User: The target is [acyl-carrier-protein] S-malonyltransferase from Nocardia.

Target sequence: MPDVLVGHSLGEIAALVAGGAFTVGEGAEIVYARSQSLRMAADTGEMFAARCEAQRARALGDLMECDSLVVAVESGSHQTVLSGPLETLSRVETIVREAGLSGSRISSPYPFHSPLLASVAEDFRQRLETNTNLSQRPLRRAVYSPILGRLYNDDDEVAELLASDLVLPVRFRAALRHLHGT

Starting binder: RTKTFVIFGSDDGDTATIYVKGFDDEDFDGDVRLEFKYDPDTQTVKVTITDLDTGKAFVETYTFN

Predicted starting complex, target first:
Amino acid sequence: MPDVLVGHSLGEIAALVAGGAFTVGEGAEIVYARSQSLRMAADTGEMFAARCEAQRARALGDLMECDSLVVAVESGSHQTVLSGPLETLSRVETIVREAGLSGSRISSPYPFHSPLLASVAEDFRQRLETNTNLSQRPLRRAVYSPILGRLYNDDDEVAELLASDLVLPVRFRAALRHLHGT
Amino acid sequence: RTKTFVIFGSDDGDTATIYVKGFDDEDFDGDVRLEFKYDPDTQTVKVTITDLDTGKAFVETYTFN
Repeated sequence: MPDVLVGHSLGEIAALVAGGAFTVGEGAEIVYARSQSLRMAADTGEMFAARCEAQRARALGDLMECDSLVVAVESGSHQTVLSGPLETLSRVETIVREAGLSGSRISSPYPFHSPLLASVAEDFRQRLETNTNLSQRPLRRAVYSPILGRLYNDDDEVAELLASDLVLPVRFRAALRHLHGT
Repeated sequence: RTKTFVIFGSDDGDTATIYVKGFDDEDFDGDVRLEFKYDPDTQTVKVTITDLDTGKAFVETYTFN
């Protein structure tokens, strides 16, 4: 059986290049465009990795009563990433410490996979859709999308999906469990 | 019989890496590590393709304005 490529966030771009949807040069253009769009979101939020399951991280988030604080990445059985405003994450850190849980801020300076990046995602999508240098090709290797929860199809509009990646949660643990089960 | 899966998340949002068996690109063919890195100071994306058998790396830098 062929290998299945899996990436999340910026790594999804690398997975699509390795899978044949884009050339290496086109991949570089996509990475650049994503980084340019992200500049709009400087200082709007960050991410915090909590050493707990997603359900517990979601309950902690609910205590904050902040619509912008979300579970961004379900990385594994004991690691869940929260994304949101800086001040809200500071409160989360305090609660995590008081509850005897472990966690740490992620060095990335953006609230990835949250609604705070909605305008960034729109800008990114437009940059990709208007770039005449990009030409999406059929994949030559299977690529799994943790956002979609399935393999990419030839009919998928990758520009829309990569832009949506900025605001949608990444279900990476579920992806790994699915792929190991096959 | 375990499939090889490459998982990558970027700590700073600027770097992506994936491991590929039998990577087929116009300039390179083989088992590789493919890395993209954005540098905001130079407005570049550096692509590094490292041959996993020899350790030799091919580096291409794309400049944007």

Advisor: All the structures and binding outcomes here come from computation, and none has been measured.

User: Can you tell me whether G9S makes this a weaker binder?

Advisor: Not weaker, just equivalent in the prediction. Gly9, in the binder's first strand, grazes target His8. Serine also brushes target Ser9, Leu10 and Gly11 but forms nothing firm, so the starting design remains the running best.

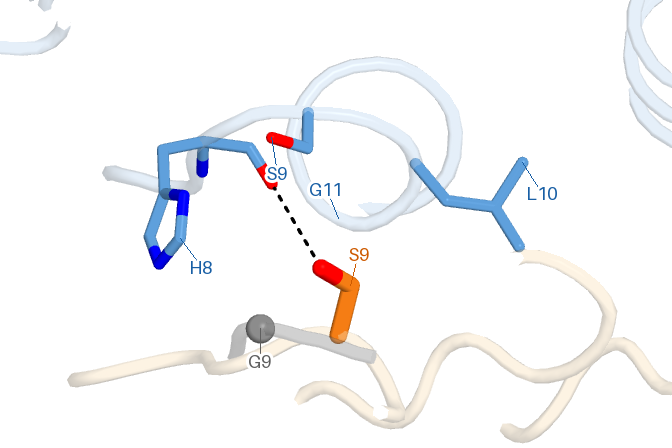
G9S beside target His8, Ser9, Leu10 and Gly11, with the old side chain gray, the new one orange and target residues blue, as in all close-ups. The close-ups each come from a single predicted structure, whose polar contacts are dashed; some don't hold up in repeat predictions, and the text doesn't count them.

User: How's binding affected by K3R/T4I?

Advisor: It isn't, really, as modelled. Both first-strand positions start with only faint contacts. Arg3 gains a salt bridge to target Asp3 and a backbone hydrogen bond with target Val4, while Ile4 reaches target Leu179. Binder Leu34 loses target Val17, however, which may offset those gains. The pair is set aside.

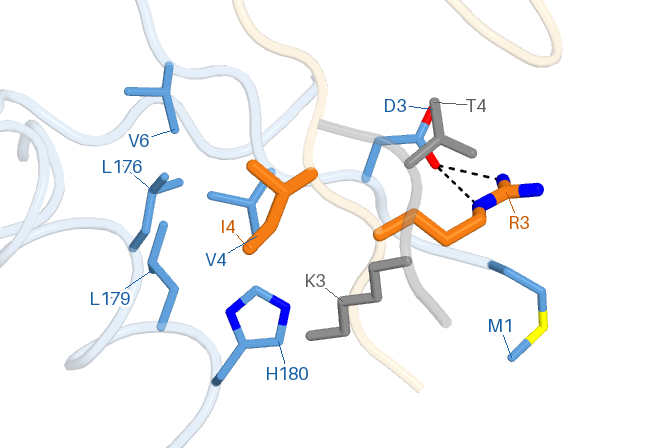
K3R/T4I with target Asp3, Val4 and Leu179.

User: What would you anticipate from I7A?

Advisor: A large predicted improvement. Ile7 only skims target Val6 and Phe172, whereas Ala7 sits against target Gly11 and makes a backbone hydrogen bond with Val6. Binder Phe5 now meets target Leu5 and bonds to the backbone of target Val4 and Val6, though binder Val20 loses target Arg141. The smaller side chain probably lets the first strand come close enough to pair with the target's strand. This mutant becomes the running best.

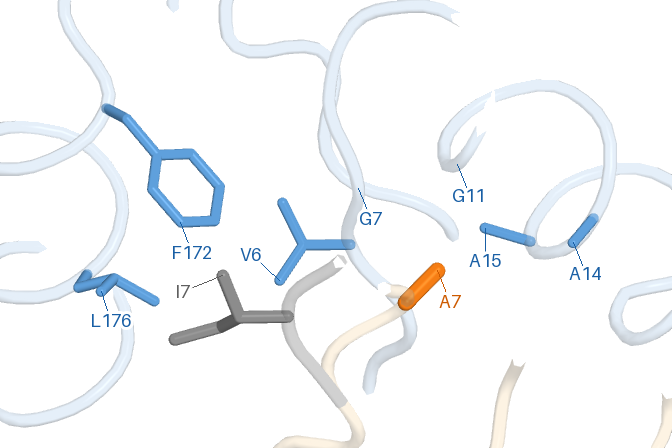
I7A with target Val6, Gly11 and Phe172.

User: Does K21M/Q43L weaken binding?

Advisor: Yes, it is predicted to be weaker. In the second strand, position 21 trades a faint contact with target Arg141 for one with target Asp3. In the fourth, Leu43 still rests against target Tyr32 but cannot make glutamine's hydrogen bond to it. Binder Phe23 and Phe64 also lose target Ala18 and Ala28, respectively. The missing bond may matter, but neither change is tested alone, and both are dropped.

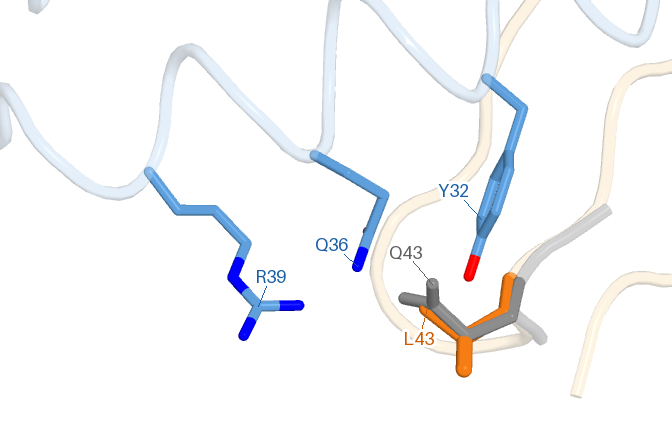
Q43L with target Tyr32, Gln36 and Arg39.

User: How's binding affected by K3R alone?

Advisor: Positively, the model says. Binder Lys3 already hydrogen-bonds to target Asp3 and Val4. Arginine keeps the backbone bond with Val4, adds one with target Pro2 and forms a salt bridge with Asp3, whose carboxylate suits its broad, charged tip. The earlier pair containing K3R made no difference, but it included T4I and lacked Ala7. Arg3 joins Ala7 in the running best.

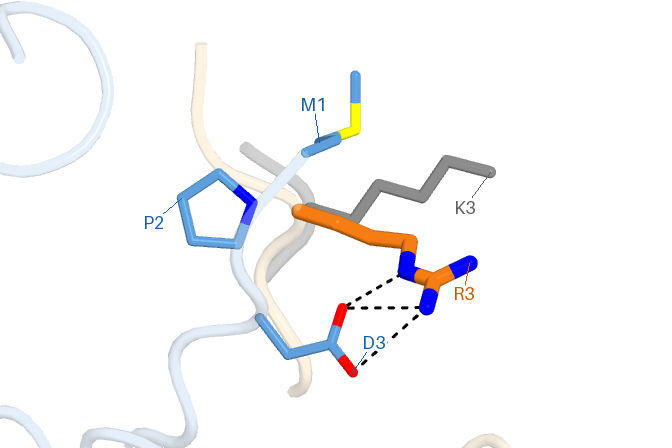
K3R with target Met1, Pro2 and Asp3.

User: If you tried R3K/V47E, what would you expect?

Advisor: A steep predicted decline, with no reliable placement of the binder and so no new contacts to interpret. R3K merely restores the previous running best, which points to V47E. Val47, in the fourth strand, lies against target Val24, and a charged glutamate is probably costly on that hydrophobic patch. Neither change is kept.

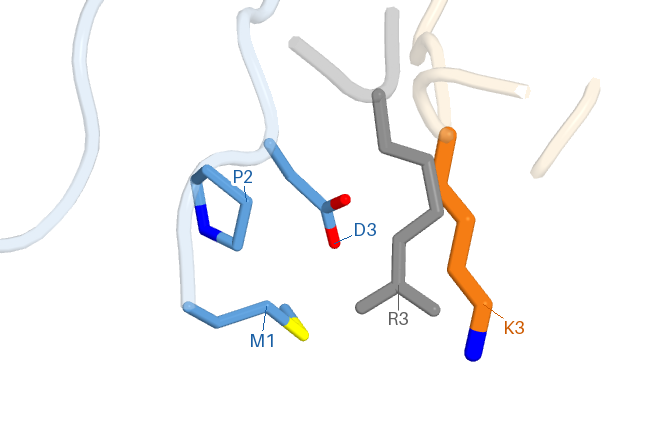
R3K with target Met1, Pro2 and Asp3.

User: I wonder whether F23Y makes it a weaker binder.

Advisor: No, the two are computed to be about equal. Phe23, in a binder loop, touches target Val17, Ala18 and Val24, while tyrosine retains only Ala18. Those lost contacts seem dispensable here, but the hydroxyl brings no benefit, so Phe23 stays.

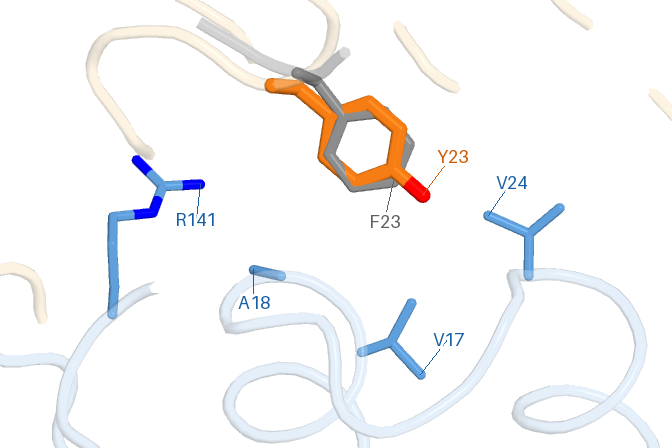
F23Y with target Val17, Ala18 and Val24.

User: What does T4A/D25V do to binding?

Advisor: It lowers predicted binding sharply. Position 4 has only slight contacts before and after. Loop residue Asp25 has no consistent partner, while Val25 meets target Ala18. The binder settles differently: its Ile18 gains target Leu10 and its Tyr38 gains target Val31, but its Thr2 leaves target Val4 and its Arg3 loses the bonds to target Pro2 and Asp3. Loosening that end of the strand may be the cost, though either change could be responsible. Both are discarded.

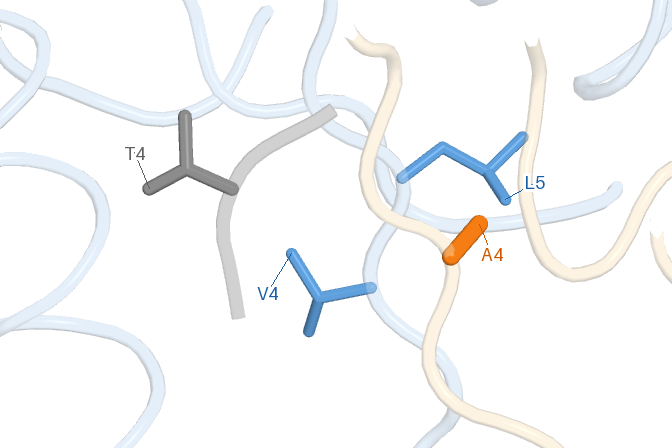
T4A with target Val4 and Leu5, the old binder laid onto the new pose.

User: What outcome would you anticipate for I18K?

Advisor: A large decline in modelled binding. Ile18, in the second strand, covers target Leu5, Ala14, Ala15 and Ala18, and lysine keeps only Ala14. Binder residues 2, 3 and 5 also lose contacts near the target's N-terminus. New contacts, including a salt bridge from binder Asp11 to target Arg34, do not compensate. This nonpolar surface probably has no place for a charge, and Ile18 stays.

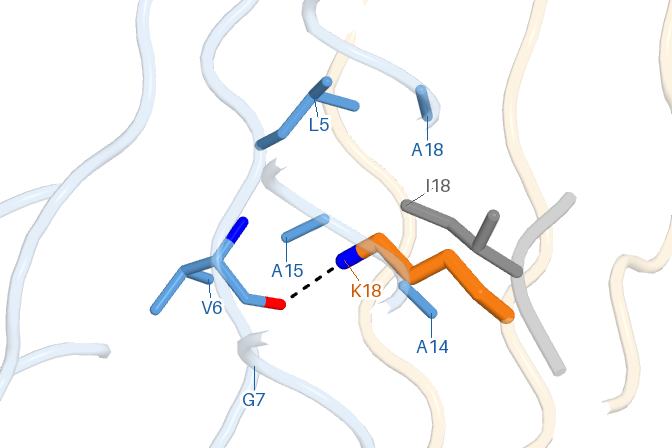
I18K with target Leu5, Ala14, Ala15 and Ala18.

User: Would T2G/D11P make this a weaker binder?

Advisor: Not weaker; stronger, in fact, by prediction. Both are loop positions. Gly2 gives up threonine's contact with target Val4 for a backbone hydrogen bond with target Met1, and binder Arg3 swaps its bond to target Pro2 for one to Asp3. Pro11, like aspartate, touches target Ile106 and hydrogen-bonds through the backbone to target Ser108. Glycine may free the terminus and proline may stiffen its loop, but their contributions cannot be separated. Both enter the running best.

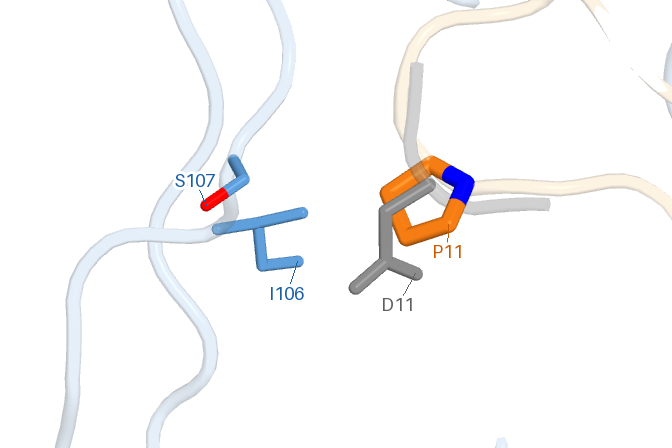
D11P with target Ile106 and Ser107.

User: How's binding affected by F5Y/V20M?

Advisor: Hardly at all, in the model. Tyr5 preserves phenylalanine's contacts with target Asp3 and Leu5 and its strand pairing. In the second strand, Met20 rests on target Ala18, which valine only grazes. Meanwhile binder Arg3 loses its salt bridge and binder Ile18 loses target Ala14, so gains and losses may cancel. The running best stands.

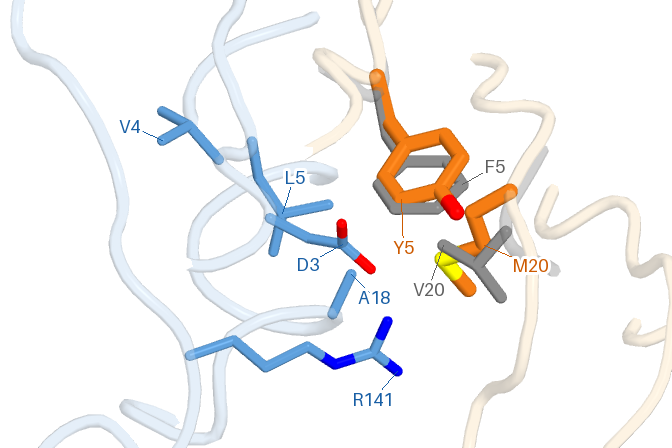
F5Y/V20M with target Asp3, Leu5 and Ala18.

User: And if you tried I18L?

Advisor: Essentially no change is predicted. Leu18 keeps target Ala14 and picks up Leu5 in place of Ala15 and Ala18. Binder Ala7 and Gly9 gain backbone bonds with target His8, and binder Phe23 gains target Val17 as binder Leu34 loses it. Set beside lysine, this suggests that being hydrophobic matters more here than exact shape. Isoleucine is retained.

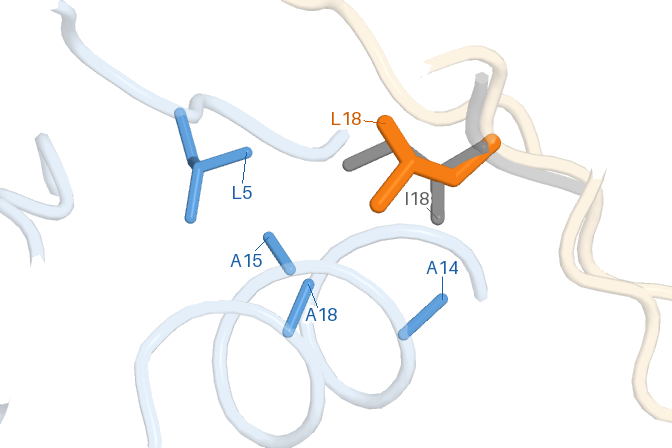
I18L with target Leu5, Ala14, Ala15 and Ala18.

User: Does F5Y by itself weaken binding?

Advisor: Not weaker, just equivalent, as computed. The ring again meets target Asp3 and Leu5, and the backbone still pairs with target Val4 and Val6. Binder Arg3 again loses its salt bridge, while binder Phe23 gains target Val17 and a backbone bond to target Arg140. Either aromatic residue seems to serve, and Phe5 stays.

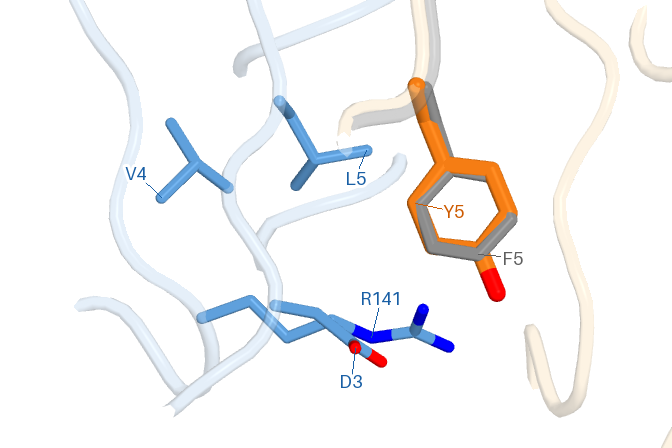
F5Y with target Asp3, Val4 and Leu5.

User: How does binding respond to G13N/D25S?

Advisor: Very negatively, according to the prediction. In the running best, binder Gly13 makes a backbone hydrogen bond to target Arg34, and binder Asp25 now forms salt bridges with target Arg140 and Arg141. Neither replacement holds a lasting contact, and binder Pro11 loses its bond to target Ser108. Asparagine may distort one loop while serine removes the other's complementary charge, but the blame cannot be divided. Neither is carried forward.

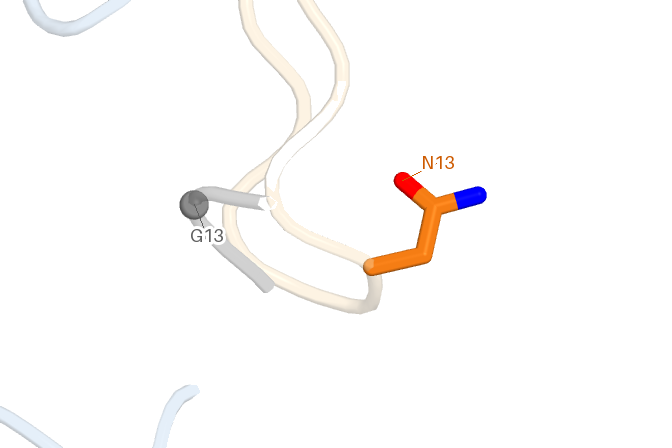
G13N, the old binder laid onto the new pose, with no target residue close enough to be drawn.

User: What would you expect from T15I?

Advisor: A decline in predicted binding. Threonine and isoleucine at this second-strand position both just brush target Leu10, so the contacts don't explain the result. Thr15 is kept.

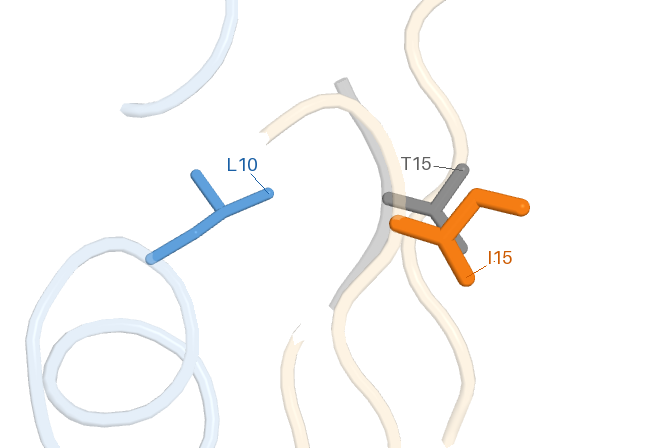
T15I with target Leu10.

User: Can you tell me whether L34N makes it a weaker binder?

Advisor: Yes, a much weaker one in the model. Leu34, in the third strand, lies against target Val17, whereas asparagine only skims target Ala18. Other mutants lose the Val17 contact without a penalty, so the likelier problem is a polar amide in hydrophobic surroundings, perhaps also unsettling the binder's own fold. Leu34 stays.

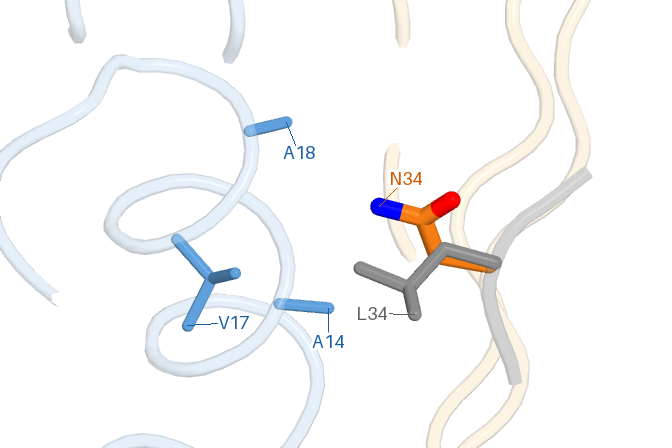
L34N with target Ala14, Val17 and Ala18.

User: Which design is best overall, and what does this target want?

Advisor: The best carries T2G/K3R/I7A/D11P. It is predicted to bind far better than the start, with a confidently modelled interface.

Final binder: RGRTFVAFGSPDGDTATIYVKGFDDEDFDGDVRLEFKYDPDTQTVKVTITDLDTGKAFVETYTFN

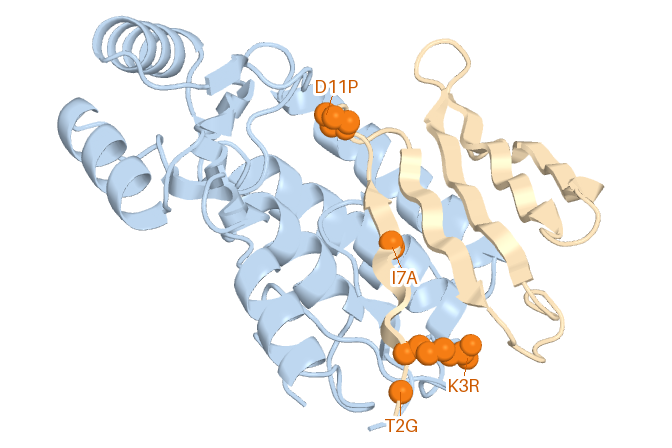
The whole final complex, with the target pale blue, the binder pale orange and side chains that differ from the start as orange spheres.

The predictions favor a first strand that pairs with target Val4 and Val6, with small alanine at binder position 7, an aromatic ring at 5 and arginine at 3, near target Asp3. Gly2 and Pro11 are favored as a pair.

They also favor a hydrophobic face against the target's helices: isoleucine or leucine at 18 by target Ala14, Leu34 by target Val17, and Val47 by target Val24. Binder Phe36, Tyr38, Val45, Tyr62 and Phe64 extend that face across target Ala28, Val31 and Tyr32, though none is varied.

At the edges, the modelled interface uses binder Gly13 near target Arg34, Gln43 near target Gln36, and Asp24 and Asp25 by the target's Arg140 and Arg141. Keeping these looks prudent, although the evidence for positions 13, 25 and 43 comes only from paired changes, and 24 is untested. The predictions argue against isoleucine at 7 or 15 and, above all, against charged or polar side chains at 18, 34 and 47.